The target is an aminoglycoside nucleotidyltransferase from Actinomycetes, or possibly one domain of it. Its site combines a hydrophobic patch, formed by helix and strand residues, with a neighbouring acidic loop. The binder is a nanobody.

Target sequence: MPTSTPPGSRTTIDDVLFLLSLAEHAGARLWIDGGWGVDALLGAQTREHGDLDVAIEQRHLGPFLDGLSGHGFVPVEEEGATEWNFLMRNATGVVVDLHVIVVDAEGNGVLGPPEAGNAYPAASLTGRGTIADRPVDCITADWAVRFRDAYTGDAADRADVQALCRRFALPVPQQYQGIG

Starting nanobody: EVQLVESGGGLVQPGGSLRLSCAASGFTFSPPFMSWVRQAPGKGLEWVATILSPANHTYYVDSVKGRFTISRDNAKKSLYLQMNSLRAEDTAVYYCARLRSFTLDPDEPIDILHRGQGTLVTVSS

Co-folded model of the target and the binder:
């Protein structure tokens, strides 16, 4: 389930580029998910985004958190936040939504305790896109659509799904057909 | 029902030590972070320390850095604050808290989701 971004939060393309560089410095591979993940797949920013959603391996989380903390990011508690999915925010309102995964023997990104059953399927972690011409890893287009069909989508989800399905010739899920 | 119960406060001389404990119930003790806040007599609430469970990252207000240590034990659903080299200005009621957010700016308000009844720490000769 998606986590909500705190009110007044905005994460710009320059913020994304900064965060990607911070992860690179920390030796942490990120997979961009969420709205910025859609824009990475499309190769252009299609709307403003409240946060940057990323998956990160648990083993690289500490060094990345060191970098974030060094730049004034602190954790923010929102409904549904857990040790494996939580927000970090700085004083200017930049928000990173962290999805902490452990990659299993089959390549799935297991999200949280085993009894929760949540994971990024291995196939979903093979997406590639660009942010301002910078190559990035991201969730694949078909899985980005499938994840958005696991709940009742909003207007942003509809726009994202329709754009992905048009760009990548994917079938549009029933809830996203037509004008919502 | 979420409950947080602080203990371990008391009267101590300057330079002394105390260890505060917080027992949590009514939710899994796996929220991403937990905090200690304090209220000195006649003052507002001041954020003291936060521990972020993943990777055990800790944050402290400048006035306690090097003297206080926050820790947690998820199996026991407990949060701790080890306070060393205590000073008169540390006198306050200390609360174990689950915060929506905190800031390193002491003039910014604290957004508390849950807190306990507090435990009094008095540092006096």
């Amino acid at each position: 389930m998606p986590t909500s971004t705190p009110p007044g939060s905005r994460t710009t393309i320059d913020d994304v580029l900064f965060l990607l560089s911070l992860a690179e410095h920390a030796g942490a591979r990120l997979w961009i998910d969420g709205g910025w993940g859609v824009d990475a797949l499309l190769g252009a920013q299609t709307r403003e985004h409240g946060d940057l959603d990323v998956a990160i391996e648990q083993r690289h989380l500490g060094p990345f958190l060191d970098g974030l903390s060094g730049h004034g990011f602190v954790p923010v508690e929102e409904e549904g936040a857990t040790e494996w999915n939580f927000l970090m925010r700085n004083a200017t309102g930049v928000v990173v939504d962290l999805h902490v995964i452990v990659v299993d023997a089959e390549g799935n990104g297991v999200l949280g305790p085993p009894e929760a059953g949540n994971a990024y399927p291995a196939a979903s972690l093979t997406g590639r896109g660009t942010i301002a011409d910078r190559p990035v890893d991201c969730i694949t287009a078909d899985w980005a659509v499938r994840f958005r069909d696991a709940y009742t989508g909003d207007a942003a989800d509809r726009a994202d799904v329709q754009a992905l399905c048009r760009r990548f010739a994917l079938p549009v899920p029933q809830q996203y057909q037509g004008i919502g | 029902e979420v409950q947080l119960v602080e203990s371990g406060g008391g009267l101590v001389q300057p330079g002394g030590s105390l260890r505060l404990s917080c027992a949590a119930s009514g939710f899994t003790f796996s929220p991403p972070f937990m905090s200690w806040v304090r209220q000195a007599p006649g003052k507002g609430l001041e954020w003291v320390a936060t521990i972020l469970s993943p990777a055990n990252h800790t944050y402290y207000v400048d006035s306690v850095k090097g003297r206080f240590t926050i820790s947690r034990d998820n199996a026991k659903k407990s949060l701790y604050l080890q306070m060393n080299s205590l000073r008169a200005e540390d006198t306050a009621v200390y609360y174990c808290a689950r915060l929506r957010s905190f800031t390193l700016d002491p003039d910014e308000p604290i957004d508390i989701l849950h807190r306990g009844q507090g435990t009094l720490v008095t540092v006096s000769s």

None of these nanobodies has been made or assayed, and all structures and binding effects are predictions. Numbering is sequential along each chain and follows no antibody scheme.

At the outset, the nanobody's CDR2 covers the hydrophobic patch, with L52 against target L65, P75 and F86. Nearby, binder H57 and Y59 hydrogen-bond to target D66 and S69, respectively. CDR1 lays P32 against the acidic loop and F33 along target P75, V76 and E77. From CDR3, F102 rests on target V74 and P75, while R98 forms a salt bridge and R100 a backbone hydrogen bond with target E77. Each mutant is built on the best design so far, and its mutations are kept only if it outperforms that design.

The mutant P32->R with L52->I greatly underperforms the starting design in silico. Binder P32 had fitted against target E77, A81, T82 and F86, and L52 against the hydrophobic patch. The mutant cannot be placed reliably, so its contacts are unknown and neither mutation can be singled out.

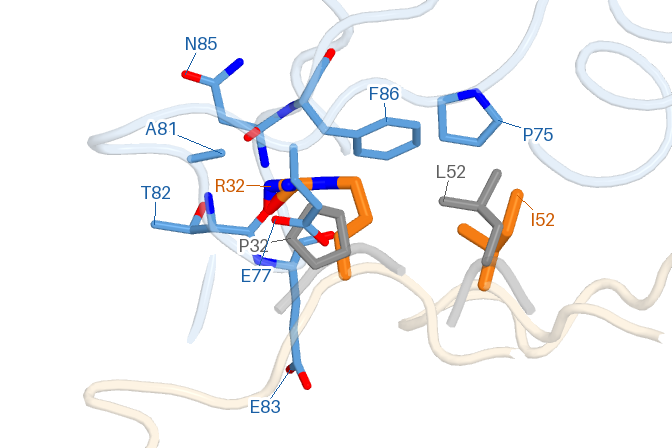
P32->R and L52->I near target P75, E77, T82 and F86, with old side chains gray, new ones orange and target residues blue. Here and below, any dashes link polar atoms that lie close in one sampled model; the text goes by what most predictions agree on, which may be fewer bonds.

Pairing A55->L with L99->G also underperforms by a wide margin in silico. Binder A55 had only grazed target G62 and L65, and binder L99 target E77, yet no dependable binding mode remains. Leucine may crowd the helix, or glycine may loosen CDR3.

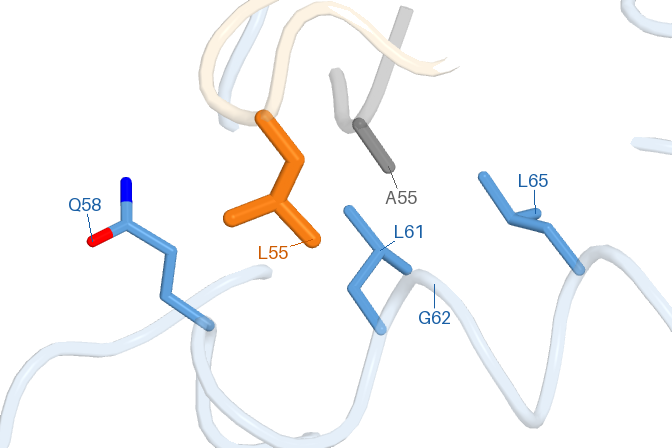
A55->L beside target Q58, L61, G62 and L65.

With S53->K and P54->R, the nanobody underperforms in silico. Both new side chains form salt bridges with target E83, and the arginine also reaches target Q58 and W84. However, the proline's contacts with target L61 and F86 disappear, and binder L52 loses F86 too. Exposed ion pairs compete with water and may not repay the lost nonpolar packing.

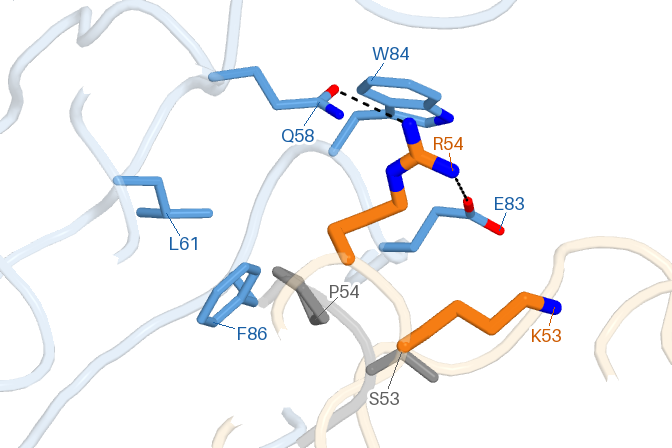
S53->K and P54->R with target Q58, L61, E83, W84 and F86.

The single mutation P54->H performs about level with the starting design in silico and is not kept. Histidine retains target L61 but gives up E83 and F86, while binder Y59 gains a hydrogen bond to the backbone of target F73. These changes may roughly cancel.

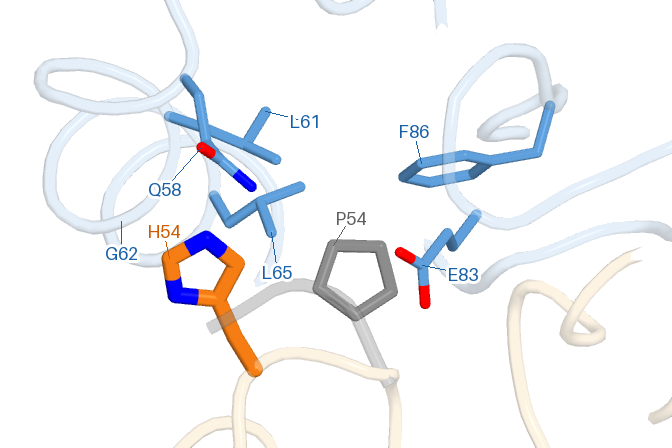
P54->H near target L61, E83 and F86.

In CDR3, F102->Y underperforms in silico. The phenylalanine had lain on target V74 and P75, whereas the tyrosine mutant has no well-defined position on the target. A hydroxyl group may be costly to bury against these nonpolar side chains.

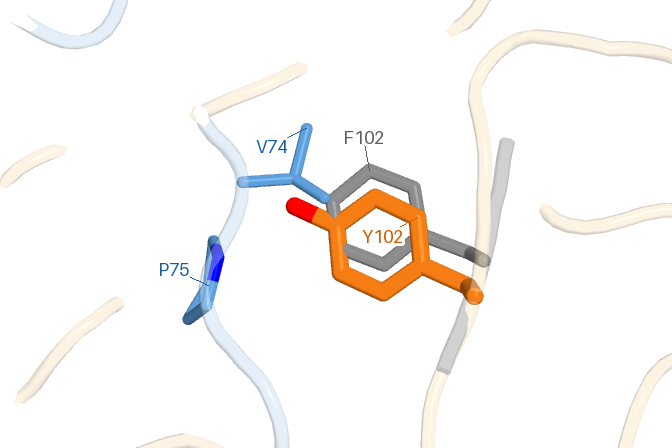
F102->Y beside target V74 and P75.

At the same position, F102->W underperforms severely in silico. Again no trustworthy complex emerges. Tryptophan preserves aromatic character, so the result suggests that the space over target V74 and P75 suits the smaller phenyl ring.

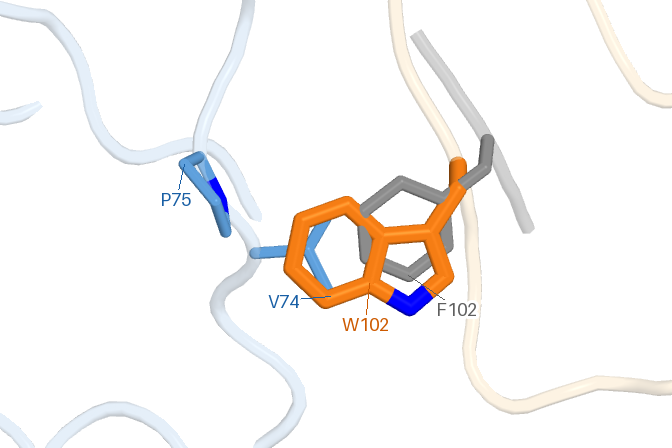
F102->W beside target V74 and P75.

The mutant carrying L52->R and L99->R underperforms heavily in silico. Binder position 99 lies near target E77, a plausible partner for arginine, but position 52 faces target L65, P75 and F86. Burying a charge there is a likely penalty, although the mutant's placement is too uncertain to show it.

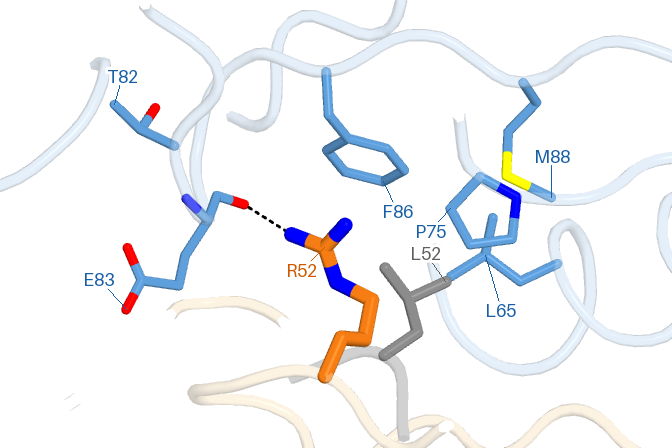
L52->R among target L65, P75, F86 and M88.

Together, Y59->P and F102->Q underperform in silico. Proline makes no lasting contact where tyrosine had hydrogen-bonded to target S69 and covered V74 and P75. Glutamine keeps target P75 and adds a backbone hydrogen bond to it, but loses V74. Removing two rings from this strand probably costs more than the new bonds return.

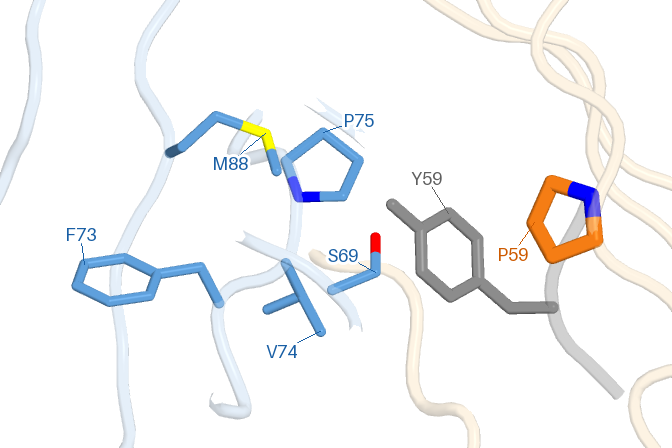
Y59->P with target S69, F73, V74 and P75.

In CDR1, the combination of S30->I and P31->M underperforms in silico. Isoleucine exchanges serine's hydrogen bond to target E83 for one between backbones and touches target W84. Methionine settles against target E77, which binder P32 no longer reaches. Losing a proline may relax the loop, but the contacts give no clear cause.

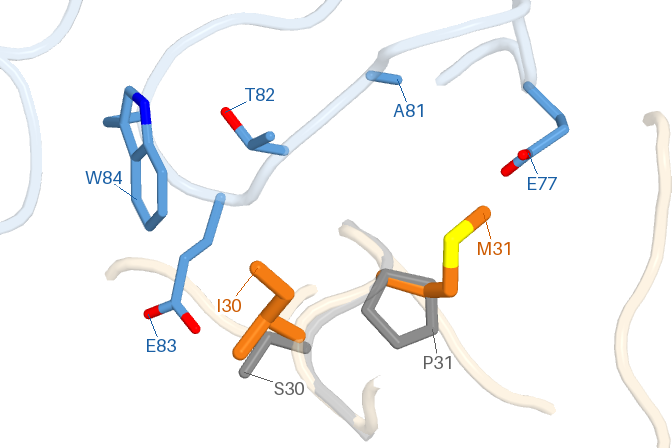
S30->I and P31->M near target E77, E83 and W84.

In CDR2, the combination of L52->I and H57->Y greatly outperforms the starting design in silico and becomes the best design so far. Isoleucine keeps target L65, P75 and F86 and adds M88. Tyrosine lies along target L65, D66 and S69, hydrogen-bonding to the latter two, while binder Y59 shifts its hydrogen bond from target S69 to the F73 backbone. Fuller hydrophobic packing and a better fit to the helix may both contribute. The earlier loss with P32->R and L52->I therefore does not mean that isoleucine is excluded.

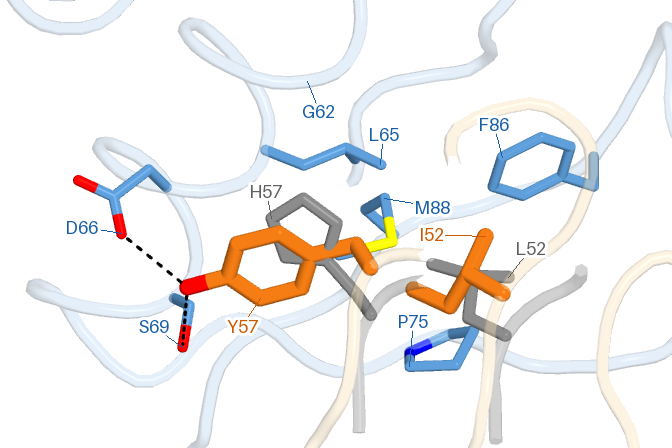
L52->I and H57->Y with target L65, D66, S69, P75, F86 and M88.

Adding P31->H and R100->K to this design makes it underperform sharply in silico. Binder P31 had only brushed the acidic loop, and R100 had bonded to target E77 through its backbone, as lysine also could. No reliable complex is predicted, and the old contacts do not explain why.

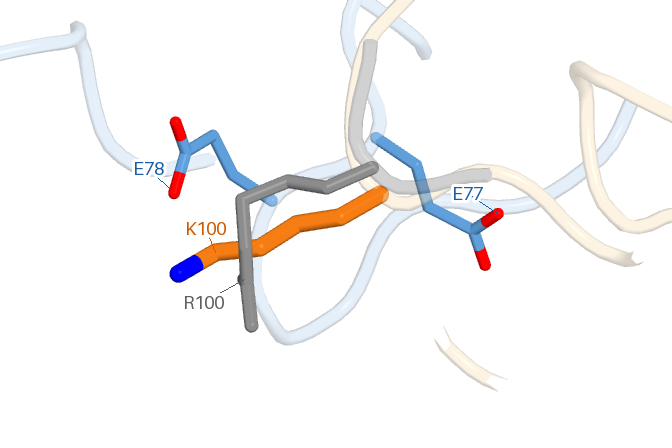
R100->K, overlaid on the earlier design's pose, near target E77 and E78.

The double mutant I52->K, Y57->N underperforms the best design so far by a large margin in silico. Its binding mode is unresolved. Lysine would bring charge into the hydrophobic patch, and asparagine would cover less of the helix than tyrosine, so either could be responsible.

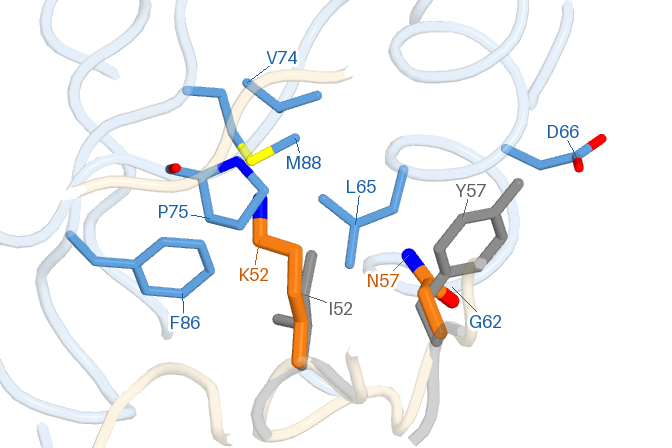
I52->K and Y57->N, overlaid on the earlier design's pose, with target L65, D66, F86 and M88.

With F29->S and L113->I, the nanobody outperforms the best design so far in silico, and both mutations are carried forward. Serine in CDR1 scarcely reaches target T82, on which phenylalanine had rested, and isoleucine in CDR3 meets target E77 as leucine did. These contacts leave the gain unexplained.

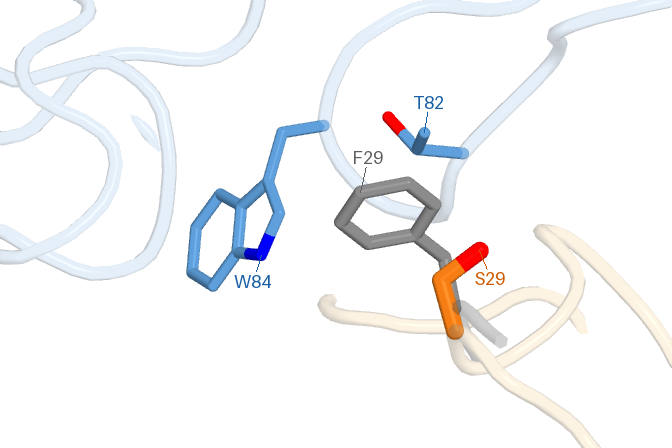
F29->S beside target T82 and W84.

Combining Y57->A with R100->E yields a mutant that strongly underperforms in silico. Alanine keeps only target L65, giving up the packing on D66 and S69 and the hydrogen bond to D66. Glutamate preserves the backbone bond to target E77, but binder R98 no longer lies against that residue. Both the uncovered helix and repulsion from the acidic loop are plausible costs.

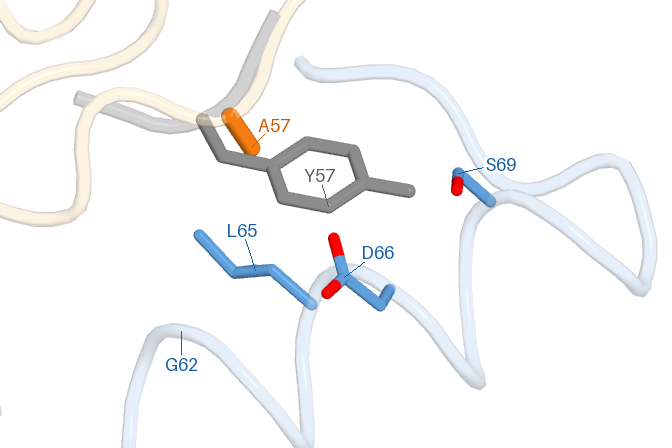
Y57->A with target G62, L65, D66 and S69.

On its own, P54->L outperforms the best design so far in silico and is retained. Proline had touched target L61 and E83, whereas leucine keeps E83 and reaches target W84 and V100. Since histidine made little difference in the starting design, the benefit probably comes from added nonpolar reach more than from size alone.

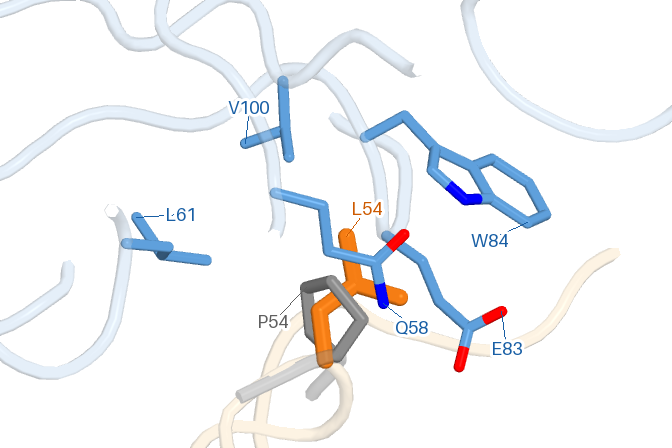
P54->L among target L61, E83, W84 and V100.

The pair Y57->R and R100->L underperforms in silico. Arginine forms a salt bridge with target D66 and touches G62, but abandons L65 and S69. Leucine maintains the backbone bond to target E77, while binder I52 loses target F86. Here too, an ion pair appears unable to make up for lost packing, though the leucine may share the cost.

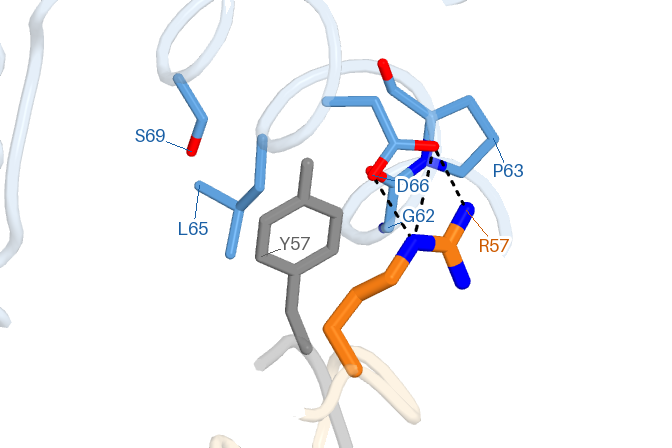
Y57->R with target G62, L65, D66 and S69.

The mutation I52->F underperforms drastically in silico. Phenylalanine touches the same target residues as isoleucine, namely L65, P75, F86 and M88, so the partners alone do not account for the loss. A large, rigid ring may fit this space less comfortably than a branched aliphatic chain.

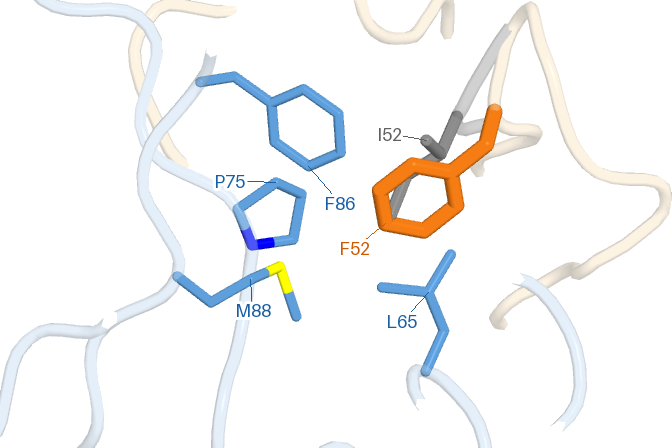
I52->F among target L65, P75, F86 and M88.

A mutant with T50->W and Y59->L greatly underperforms in silico. Tryptophan rests on target P75, which threonine had hardly reached. Leucine, however, loses tyrosine's contacts with target V74 and P75 and its bond to the F73 backbone, and binder L104 leaves V74 as well. The new ring apparently cannot replace the old one, and may itself crowd the interface.

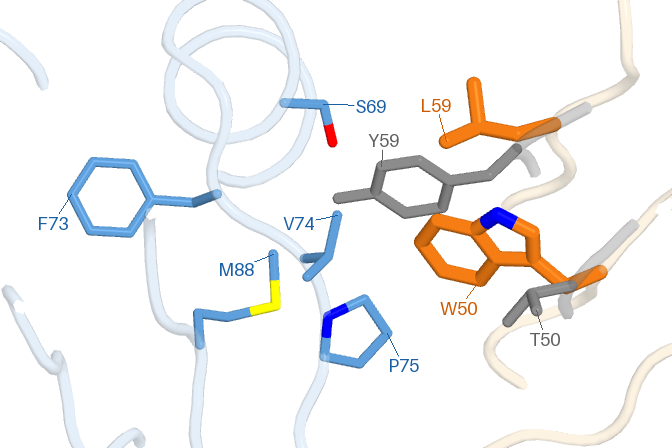
T50->W and Y59->L near target S69, F73, V74 and P75.

The best design overall carries F29->S, L52->I, P54->L, H57->Y and L113->I. It far outperforms the starting nanobody in silico, and its interface is predicted with confidence.

Final nanobody: EVQLVESGGGLVQPGGSLRLSCAASGFTSSPPFMSWVRQAPGKGLEWVATIISLANYTYYVDSVKGRFTISRDNAKKSLYLQMNSLRAEDTAVYYCARLRSFTLDPDEPIDIIHRGQGTLVTVSS

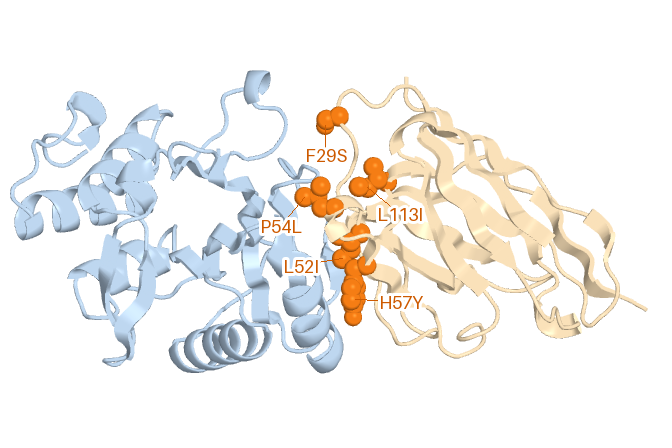
The final complex, with the target pale blue, the nanobody pale orange and side chains that differ from the start as orange spheres.

Against this target, the predictions favor a binder whose CDR2 fits the hydrophobic patch closely. They prefer a branched aliphatic residue, I52, against target L65, P75, F86 and M88, and a nonpolar L54 reaching target W84 and V100. Tyrosines at binder positions 57 and 59 combine packing with hydrogen bonds, to target D66 and the F73 backbone respectively. Binder F102 is best left as a plain phenyl ring over target V74 and P75. Along the acidic loop, the favored design retains S30, P32 and F33, together with the R98 salt bridge and R100 backbone bond to target E77. Binder S29 and I113 are favored as a pair, for no evident reason.

The predictions disfavor an aromatic ring at binder position 52 and a larger or more polar ring at 102. Paired mutations also argue, less directly, against placing charge at 52, replacing either tyrosine or the CDR1 prolines, and giving up nonpolar packing for new salt bridges.